# Mutating a minibinder against an MmcQ/YjbR family protein

The target, an MmcQ/YjbR family DNA-binding protein from Pseudomonadota: MSIVDDIKDRANQYADVEQGQSCSQTSFKTNKKAFLFIGEQGGRHKAMFKLSASKAEAIELAKAEPKNYQAGSGAWVTARFSDEEPMPTKRWQIWLEESYSLSAKK

The starting minibinder, 82 residues long: RKLSKEELEDAKDVVLQYLVDFYDNIRALKGRSVKSAIAEMLKKPKFKKLYEKAIKTVMKRYGVSEKEARKVLESFFRDVLQ

Co-folded model of the target and the binder:
């Protein structure tokens, strides 16, 4: 199983999650709010997470690894990776949990 | 009517759902004004179609005018371009 399958499997384990398609990307929503877009672009996997507490980390990663991470002034952060060079497991787990929690708020 | 700050952030996430495949194309225009970047992206027929769908969805979901919905799209572009 690829890292993309692992991320998708974890996303589906949260409560009240709807999987769908947004353009060429797979989307995951809770309360009609997306918390993950994931798919392929340019020969690599691409995942987008909505962050708050982890945004500062993402900004530093975008400076240190600009080919792998992009972060701007908005909440959404992009990670690009492959099965050969994956996101660290703890990082995507934390980012996914944070993104889900932000969209699950009432 | 006008969107609250919280509603604006939610609406921009709705916009992203429509425009996610073009996110990188928009970022490549960093340094352009928001209006200039939108004009450039609207030259792409697939983008134009999704842009208009995003506007209509924001209008319907939040009960706002087209003018207010277009401001959401501008705010989305501002976030991506910065």
């Amino acid at each position: 199983m690829s890292i993309v399958d692992d991320i998708k499997d974890r996303a589906n384990q949260y409560a009240d999650v709807e999987q769908g398609q947004s353009c060429s990307q797979t989307s995951f929503k809770t309360n009609k709010k997306a918390f993950l877009f994931i798919g392929e672009q340019g020969g690599r996997h691409k995942a987008m997470f909505k962050l708050s507490a982890s945004k500062a980390e993402a900004i530093e990663l975008a400076k240190a690894e600009p080919k792998n991470y992009q972060a701007g002034s908005g909440a959404w952060v992009t990670a690009r990776f492959s099965d050969e060079e994956p996101m660290p497991t703890k990082r995507w787990q934390i980012w996914l949990e944070e993104s889900y929690s932000l969209s699950a708020k009432k | 009517r006008k969107l609250s700050k919280e509603e604006l952030e939610d609406a921009k996430d709705v916009v992203l759902q429509y425009l996610v495949d073009f996110y990188d194309n928009i970022r490549a225009l960093k340094g352009r004004s928001v209006k200039s970047a939108i004009a450039e992206m609207l030259k792409k027929p697939k983008f134009k179609k999704l842009y208009e769908k995003a506007i209509k969805t924001v209008m319907k979901r939040y009960g706002v005018s087209e003018k207010e919905a277009r401001k959401v799209l501008e705010s989305f572009f501002r976030d991506v371009l910065q």

The site is a surface of strands edged by loops. The target's Phe37, Met48 and Trp76 form a hydrophobic patch, with positive charges nearby from Lys29, Lys33, Lys46, Lys50 and Arg80. The binder lays its first helix across this surface, while its fourth helix and tail reach the target loop holding Ser73 and Gly74.

All structures and binding effects here are computed, not measured. Each design mutates the template, meaning the best design so far.

## 1. Val20Glu

The Val20Glu variant's predicted affinity sinks far below that of the starting template. Val20, in the binder's first helix, rests against the target's Ser22, Cys23, Gln25 and Phe37. With glutamate there, no reliable binding arrangement emerges, perhaps because burying a charge beside an aromatic ring is costly.

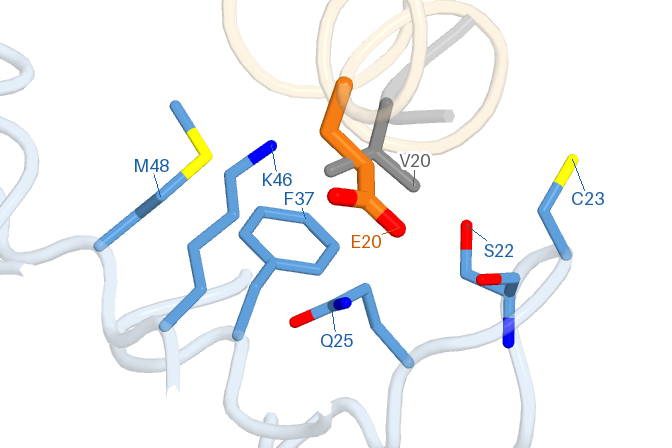
Val20Glu near the target's Cys23, Gln25 and Phe37, with the old side chain gray, the new one orange and target residues blue. Dashes in these pictures mark polar contacts in a single prediction; the text follows the consensus of the predictions, so the two can differ.

## 2. Asp10Asn

The model suggests that Asp10Asn leaves affinity lower than before. The binder's Asp10, early in the first helix, forms a salt bridge with the target's Lys33, whereas asparagine only grazes it. The two side chains are similar in size, so the charge probably matters.

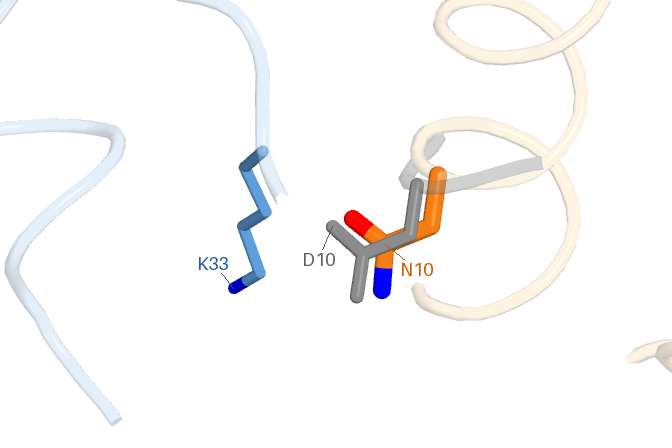
Asp10Asn beside the target's Lys33.

## 3. Val20Pro and Asn25Glu

With Val20Pro and Asn25Glu on the binder, predicted binding goes sharply up, and this becomes the template. Proline keeps valine's packing partners and adds a backbone hydrogen bond to the target's Lys46. Binder position 25 makes no lasting contact before or after.

Elsewhere, the binder's Gln17, Asp21 and Tyr23 gain hydrogen bonds, although its Asp24 loses a salt bridge to the target's Lys46. Proline often bends a helix and may improve the fit that way, but neither mutation is tested alone.

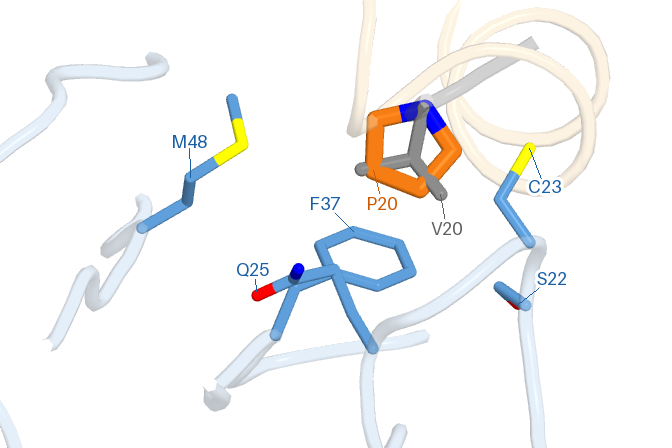
Val20Pro among the target's Ser22, Cys23, Gln25 and Phe37.

## 4. Asp24Tyr and Asp79His

Pairing Asp24Tyr with Asp79His severely impairs predicted binding. The binder's Asp24 forms a salt bridge with the target's Arg80 and a hydrogen bond with its Thr78. Asp79, on the fourth helix, meets the target's Ser73 and Gly74. The variant cannot be placed with confidence, and added bulk or lost charge at either position could be responsible.

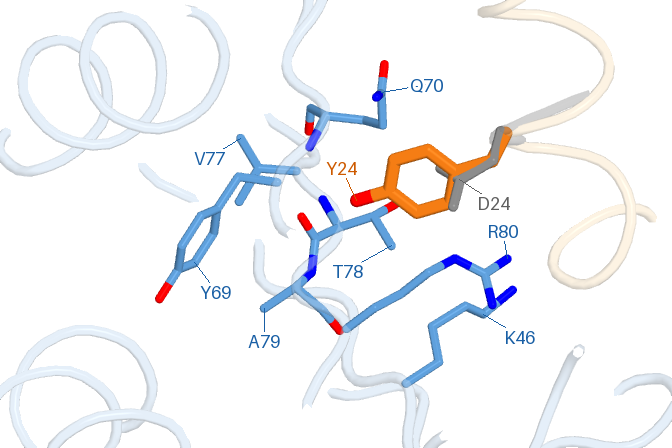
Asp24Tyr, laid onto the template's pose, near the target's Gln70, Thr78 and Arg80.

## 5. Leu16Ile and Asp21Asn

The variant with Leu16Ile and Asp21Asn shows a large loss of predicted affinity. Isoleucine touches the same hydrophobic patch as leucine. Asparagine keeps a hydrogen bond to the target's Ser24 but drops aspartate's other links to target residues Cys23, Ser24, Gln25 and Gln41. That thinner network is a plausible cause, though isoleucine's branched shape may also hurt.

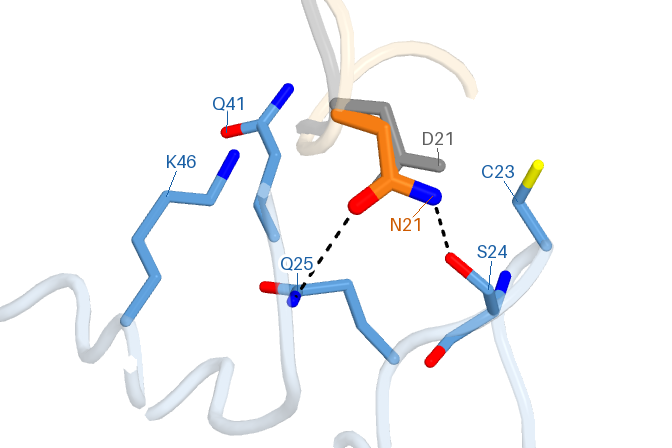
Asp21Asn near the target's Cys23, Ser24, Gln25 and Gln41.

## 6. Gln17Glu

The Gln17Glu variant's predicted affinity rises above the template's, and the mutation is carried forward. A hydrogen bond to the target's Lys29 becomes a salt bridge, while contacts with its Ser22 and Phe37 remain. Glutamate has nearly the shape of glutamine, so it seems to add attraction with little disturbance to the fit.

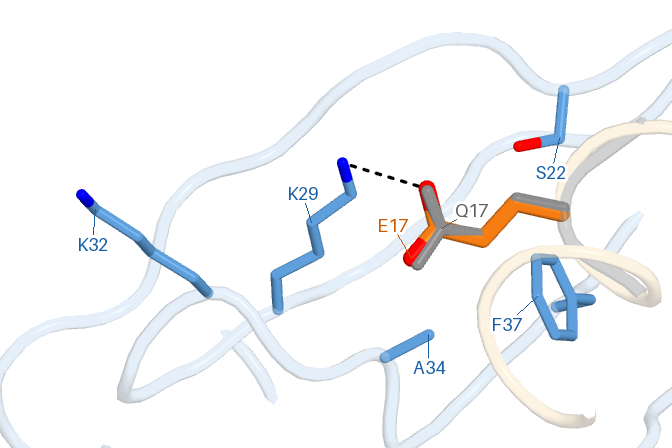
Gln17Glu with the target's Ser22, Lys29 and Phe37.

## 7. Asp21Met and Tyr23Glu

The model suggests that Asp21Met with Tyr23Glu leaves affinity much lower than before. Methionine loses aspartate's hydrogen bonds to the target's Ser24. Glutamate trades tyrosine's bonds to the target backbone at Gly72 and Trp76 for salt bridges with the target's Lys46 and Arg80. Those new charge pairs apparently cannot cover the combined losses.

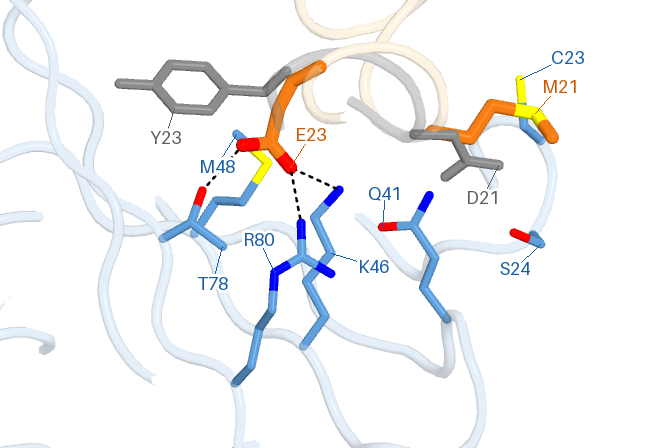
Tyr23Glu and Asp21Met near the target's Ser24, Lys46, Met48 and Arg80.

## 8. Glu17Tyr and Asp21Thr

With Glu17Tyr and Asp21Thr on the binder, predicted binding is far down on the template. Tyrosine lies against the target's Lys29 without a salt bridge, and threonine makes none of aspartate's hydrogen bonds to the target's Ser24. Both swap an acid's polar contacts for packing, so either may contribute.

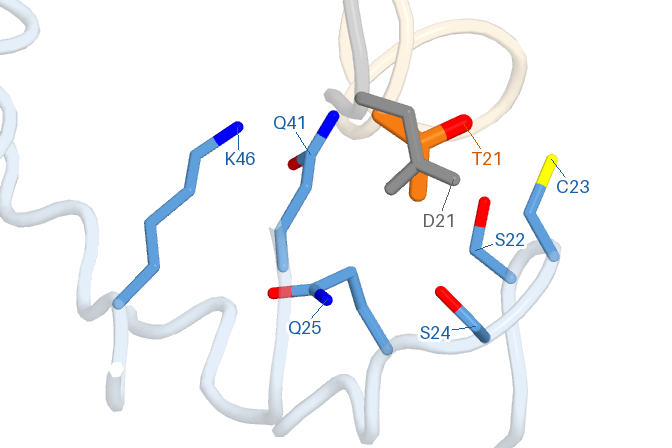
Asp21Thr beside the target's Cys23, Ser24 and Gln25.

## 9. Gln82Thr

Gln82Thr hardly moves predicted binding, so the template stays. Glutamine at the binder's last position only brushes the target's Gly72 and Ser73, while threonine hydrogen-bonds to that serine. A bond at a chain end may be worth little because water competes for it.

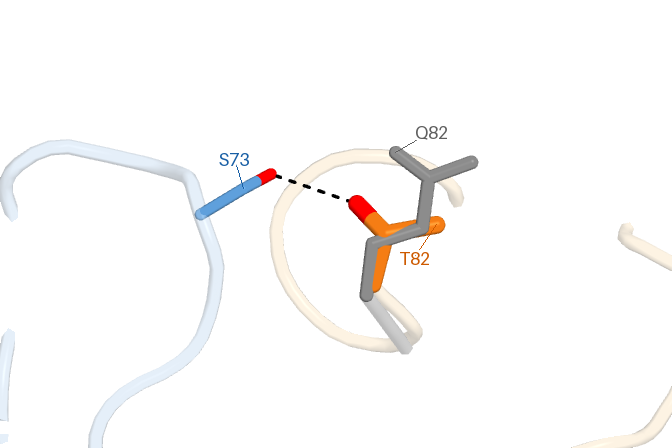
Gln82Thr next to the target's Ser73.

## 10. Glu17Met and Pro20Val

Combining Glu17Met and Pro20Val gives a large predicted affinity loss. Methionine touches the target's Lys29 but cannot pair with its charge. Valine keeps proline's packing partners but lacks the backbone hydrogen bond to the target's Lys46, and the binder's Tyr23 loses its hydrogen bonds too. The cost cannot be divided between the two mutations.

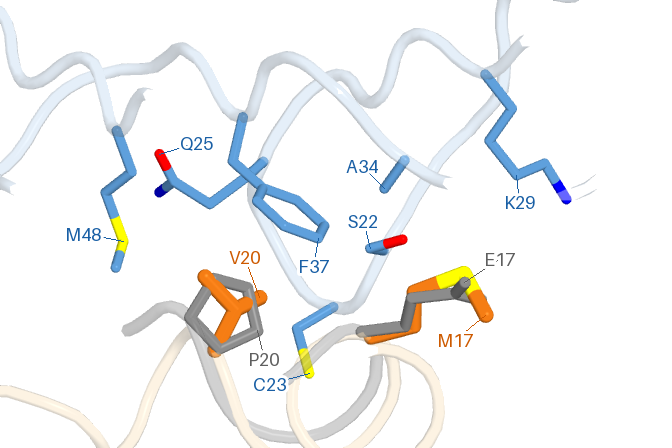
Pro20Val and Glu17Met against the target's Ser22, Gln25, Lys29 and Phe37.

## 11. Leu16His and Arg78Gln

With Leu16His and Arg78Gln, affinity is expected to fall far below the template's. Histidine keeps leucine's contacts with the target's Phe37 and Trp76 but loses Met48. Binder position 78, on the fourth helix, scarcely reaches the target's Ser73 either way. A polar ring on the hydrophobic patch is the likelier cause, though it is not tested alone.

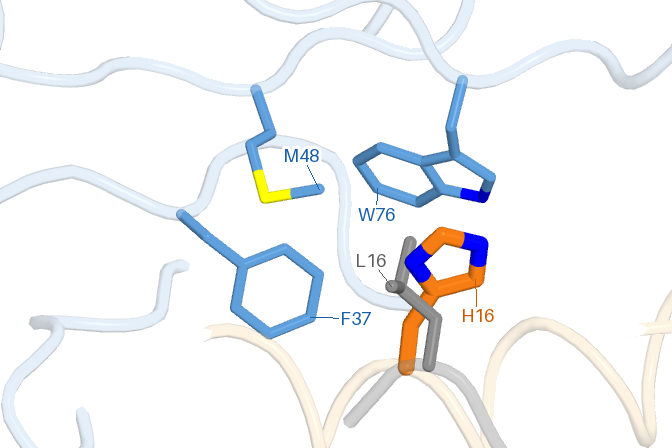
Leu16His facing the target's Phe37, Met48 and Trp76.

## 12. Glu17Tyr

The model suggests that Glu17Tyr alone leaves affinity much lower than before. Tyrosine adds a hydrogen bond to the backbone of the target's Gln21 and leans on its Ser22, Lys29 and Phe37, but the salt bridge is gone. Together with design 6, this points to the value of a negative charge here.

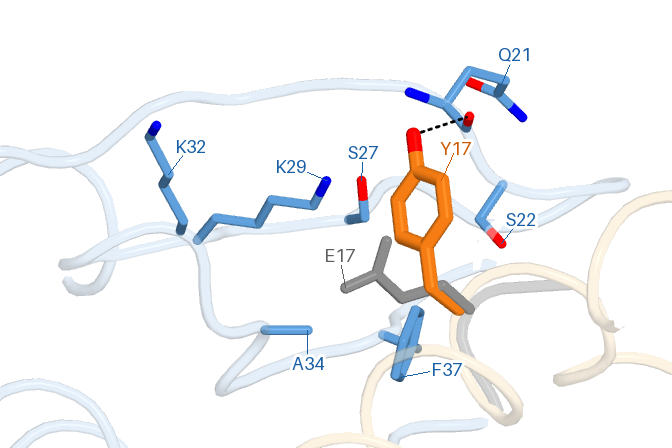
Glu17Tyr among the target's Gln21, Ser22, Lys29 and Phe37.

## 13. Asp21Pro

Asp21Pro on the binder sends predicted binding steeply down. Proline sits against the target's Cys23 and Gln25, but its side chain cannot replace aspartate's hydrogen bonds to the target's Ser24. A second consecutive proline may also distort the helix.

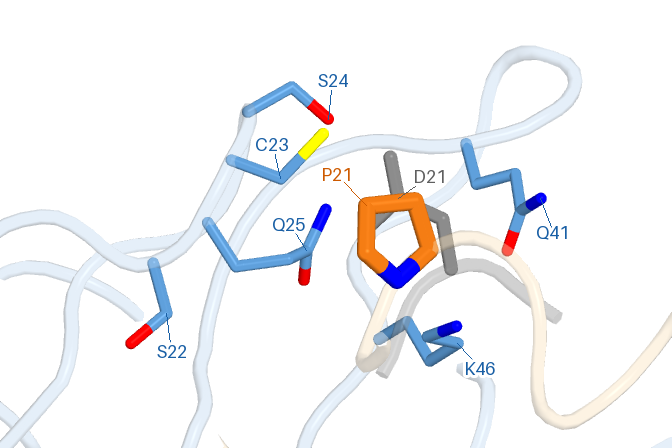
Asp21Pro near the target's Cys23, Ser24 and Gln25.

## 14. Asp24Gly

Asp24Gly leaves predicted binding about level, and the template keeps its aspartate. Glycine gives up the salt bridge to the target's Arg80 and contacts with its Gln70 and Thr78. The binder's Tyr23 and Asp13 gain some packing, which might compensate, but the contacts do not clearly explain this tolerance.

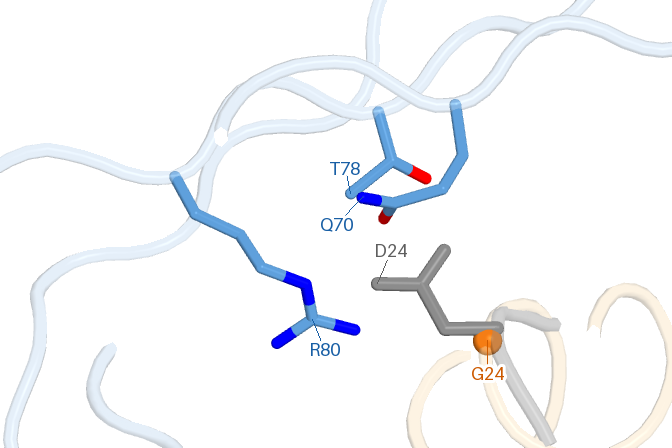
Asp24Gly with the target's Gln70, Thr78 and Arg80.

## 15. Leu16Trp

The Leu16Trp variant takes a heavy loss in predicted affinity. Tryptophan still meets the target's Phe37, Met48 and Trp76, but the binder's Tyr23 loses both its packing and its hydrogen bonds to the target backbone. The larger ring may keep the helix from seating properly.

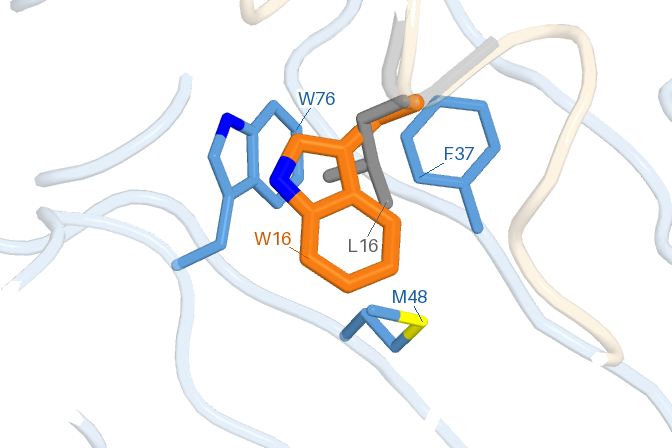
Leu16Trp against the target's Phe37, Met48 and Trp76.

## 16. Asp10Thr and Gln82His

With Asp10Thr and Gln82His, computed affinity drops far below the template's. The binder adopts a different pose, threonine makes no salt bridge to the target's Lys33, and the terminal histidine finds no steady partner. Design 2 makes the lost charge a reasonable suspect, without clearing the histidine.

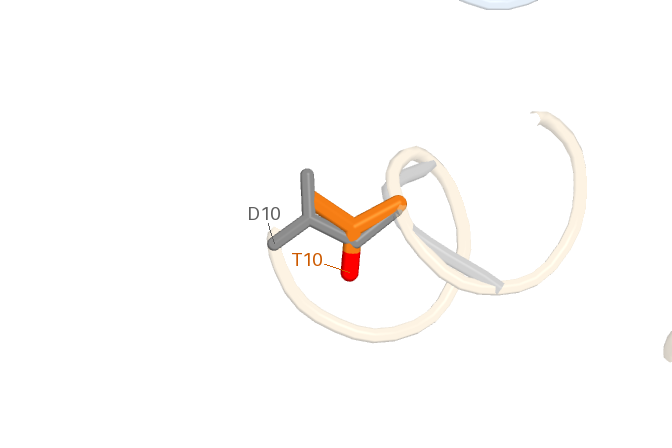
Asp10Thr, with the old binder laid onto the new pose and no target residue close enough to draw.

## 17. Leu16Ile and Tyr23Ser

The model suggests that Leu16Ile with Tyr23Ser leaves affinity far lower than before. Isoleucine again retains leucine's partners. Serine seems too short to stand in for tyrosine, losing the target's Met48 and the bonds to its Gly72 and Trp76. Still, both designs containing Leu16Ile fare poorly, so that mutation may share the blame.

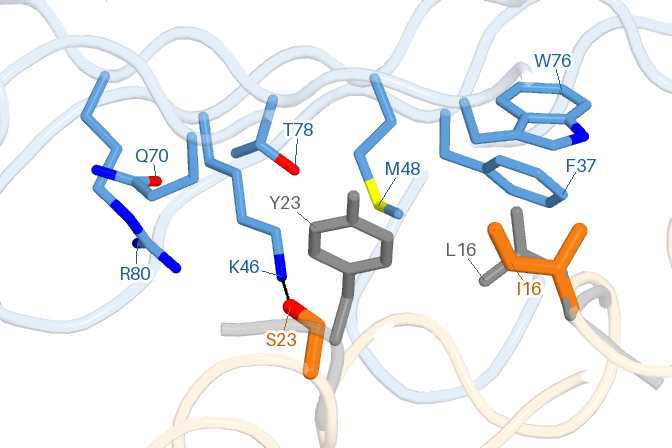
Tyr23Ser and Leu16Ile near the target's Phe37, Met48, Trp76 and Arg80.

## 18. Pro20Lys

With Pro20Lys on the binder, predicted binding is sharply down. Lysine gains hydrogen bonds to the target's Ser22 and reaches its Met48, but the binder's neighbouring Asp21 loses part of its hold on the target's Cys23 and Ser24. A long, positive side chain may suit this partly hydrophobic, lysine-flanked spot poorly.

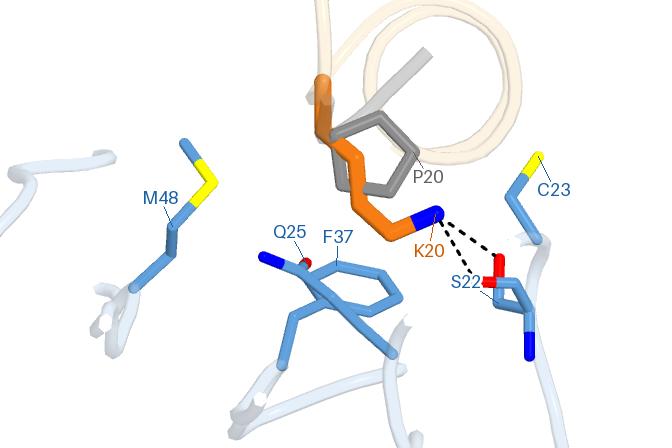
Pro20Lys among the target's Ser22, Cys23, Phe37 and Met48.

## What this target wants from a binder

The best is design 6, carrying Gln17Glu, Val20Pro and Asn25Glu. Its interface is modelled with confidence, and its predicted binding is far better than the starting design's.

Its sequence: RKLSKEELEDAKDVVLEYLPDFYDEIRALKGRSVKSAIAEMLKKPKFKKLYEKAIKTVMKRYGVSEKEARKVLESFFRDVLQ

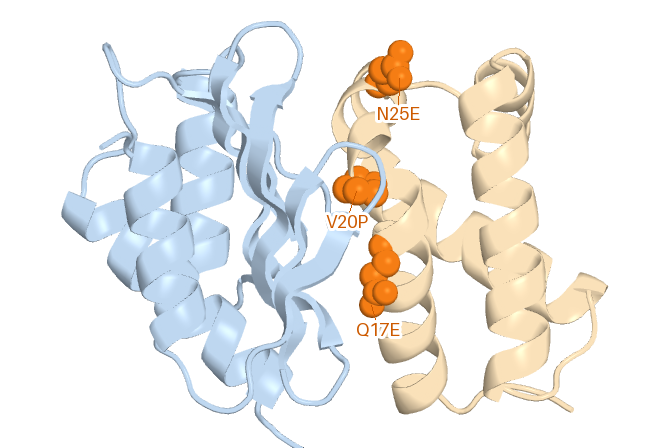
The final complex, with the target pale blue, the binder pale orange and the side chains changed by Gln17Glu, Val20Pro and Asn25Glu as orange spheres.

The predictions favor an interface carried by the binder's first helix, with modestly sized nonpolar side chains at its centre. Leu16 covers the hydrophobic patch, where tryptophan fares badly. Position 20 does best as proline, which arrived together with Asn25Glu, and poorly with either charge.

Around that centre, they favor well-placed acids on the binder: Asp10 for the target's Lys33, Glu17 for its Lys29, and Asp21 for hydrogen bonds to its Ser24. The binder's Tyr23 also looks worth keeping for its reach to the target backbone, though it is only mutated in pairs. Binder position 24 tolerates glycine, and position 82 tolerates threonine.

The predictions argue against extra bulk at binder position 16, charge at 20, and removing the acids at 10, 17 or 21, even when the replacement makes new contacts of its own.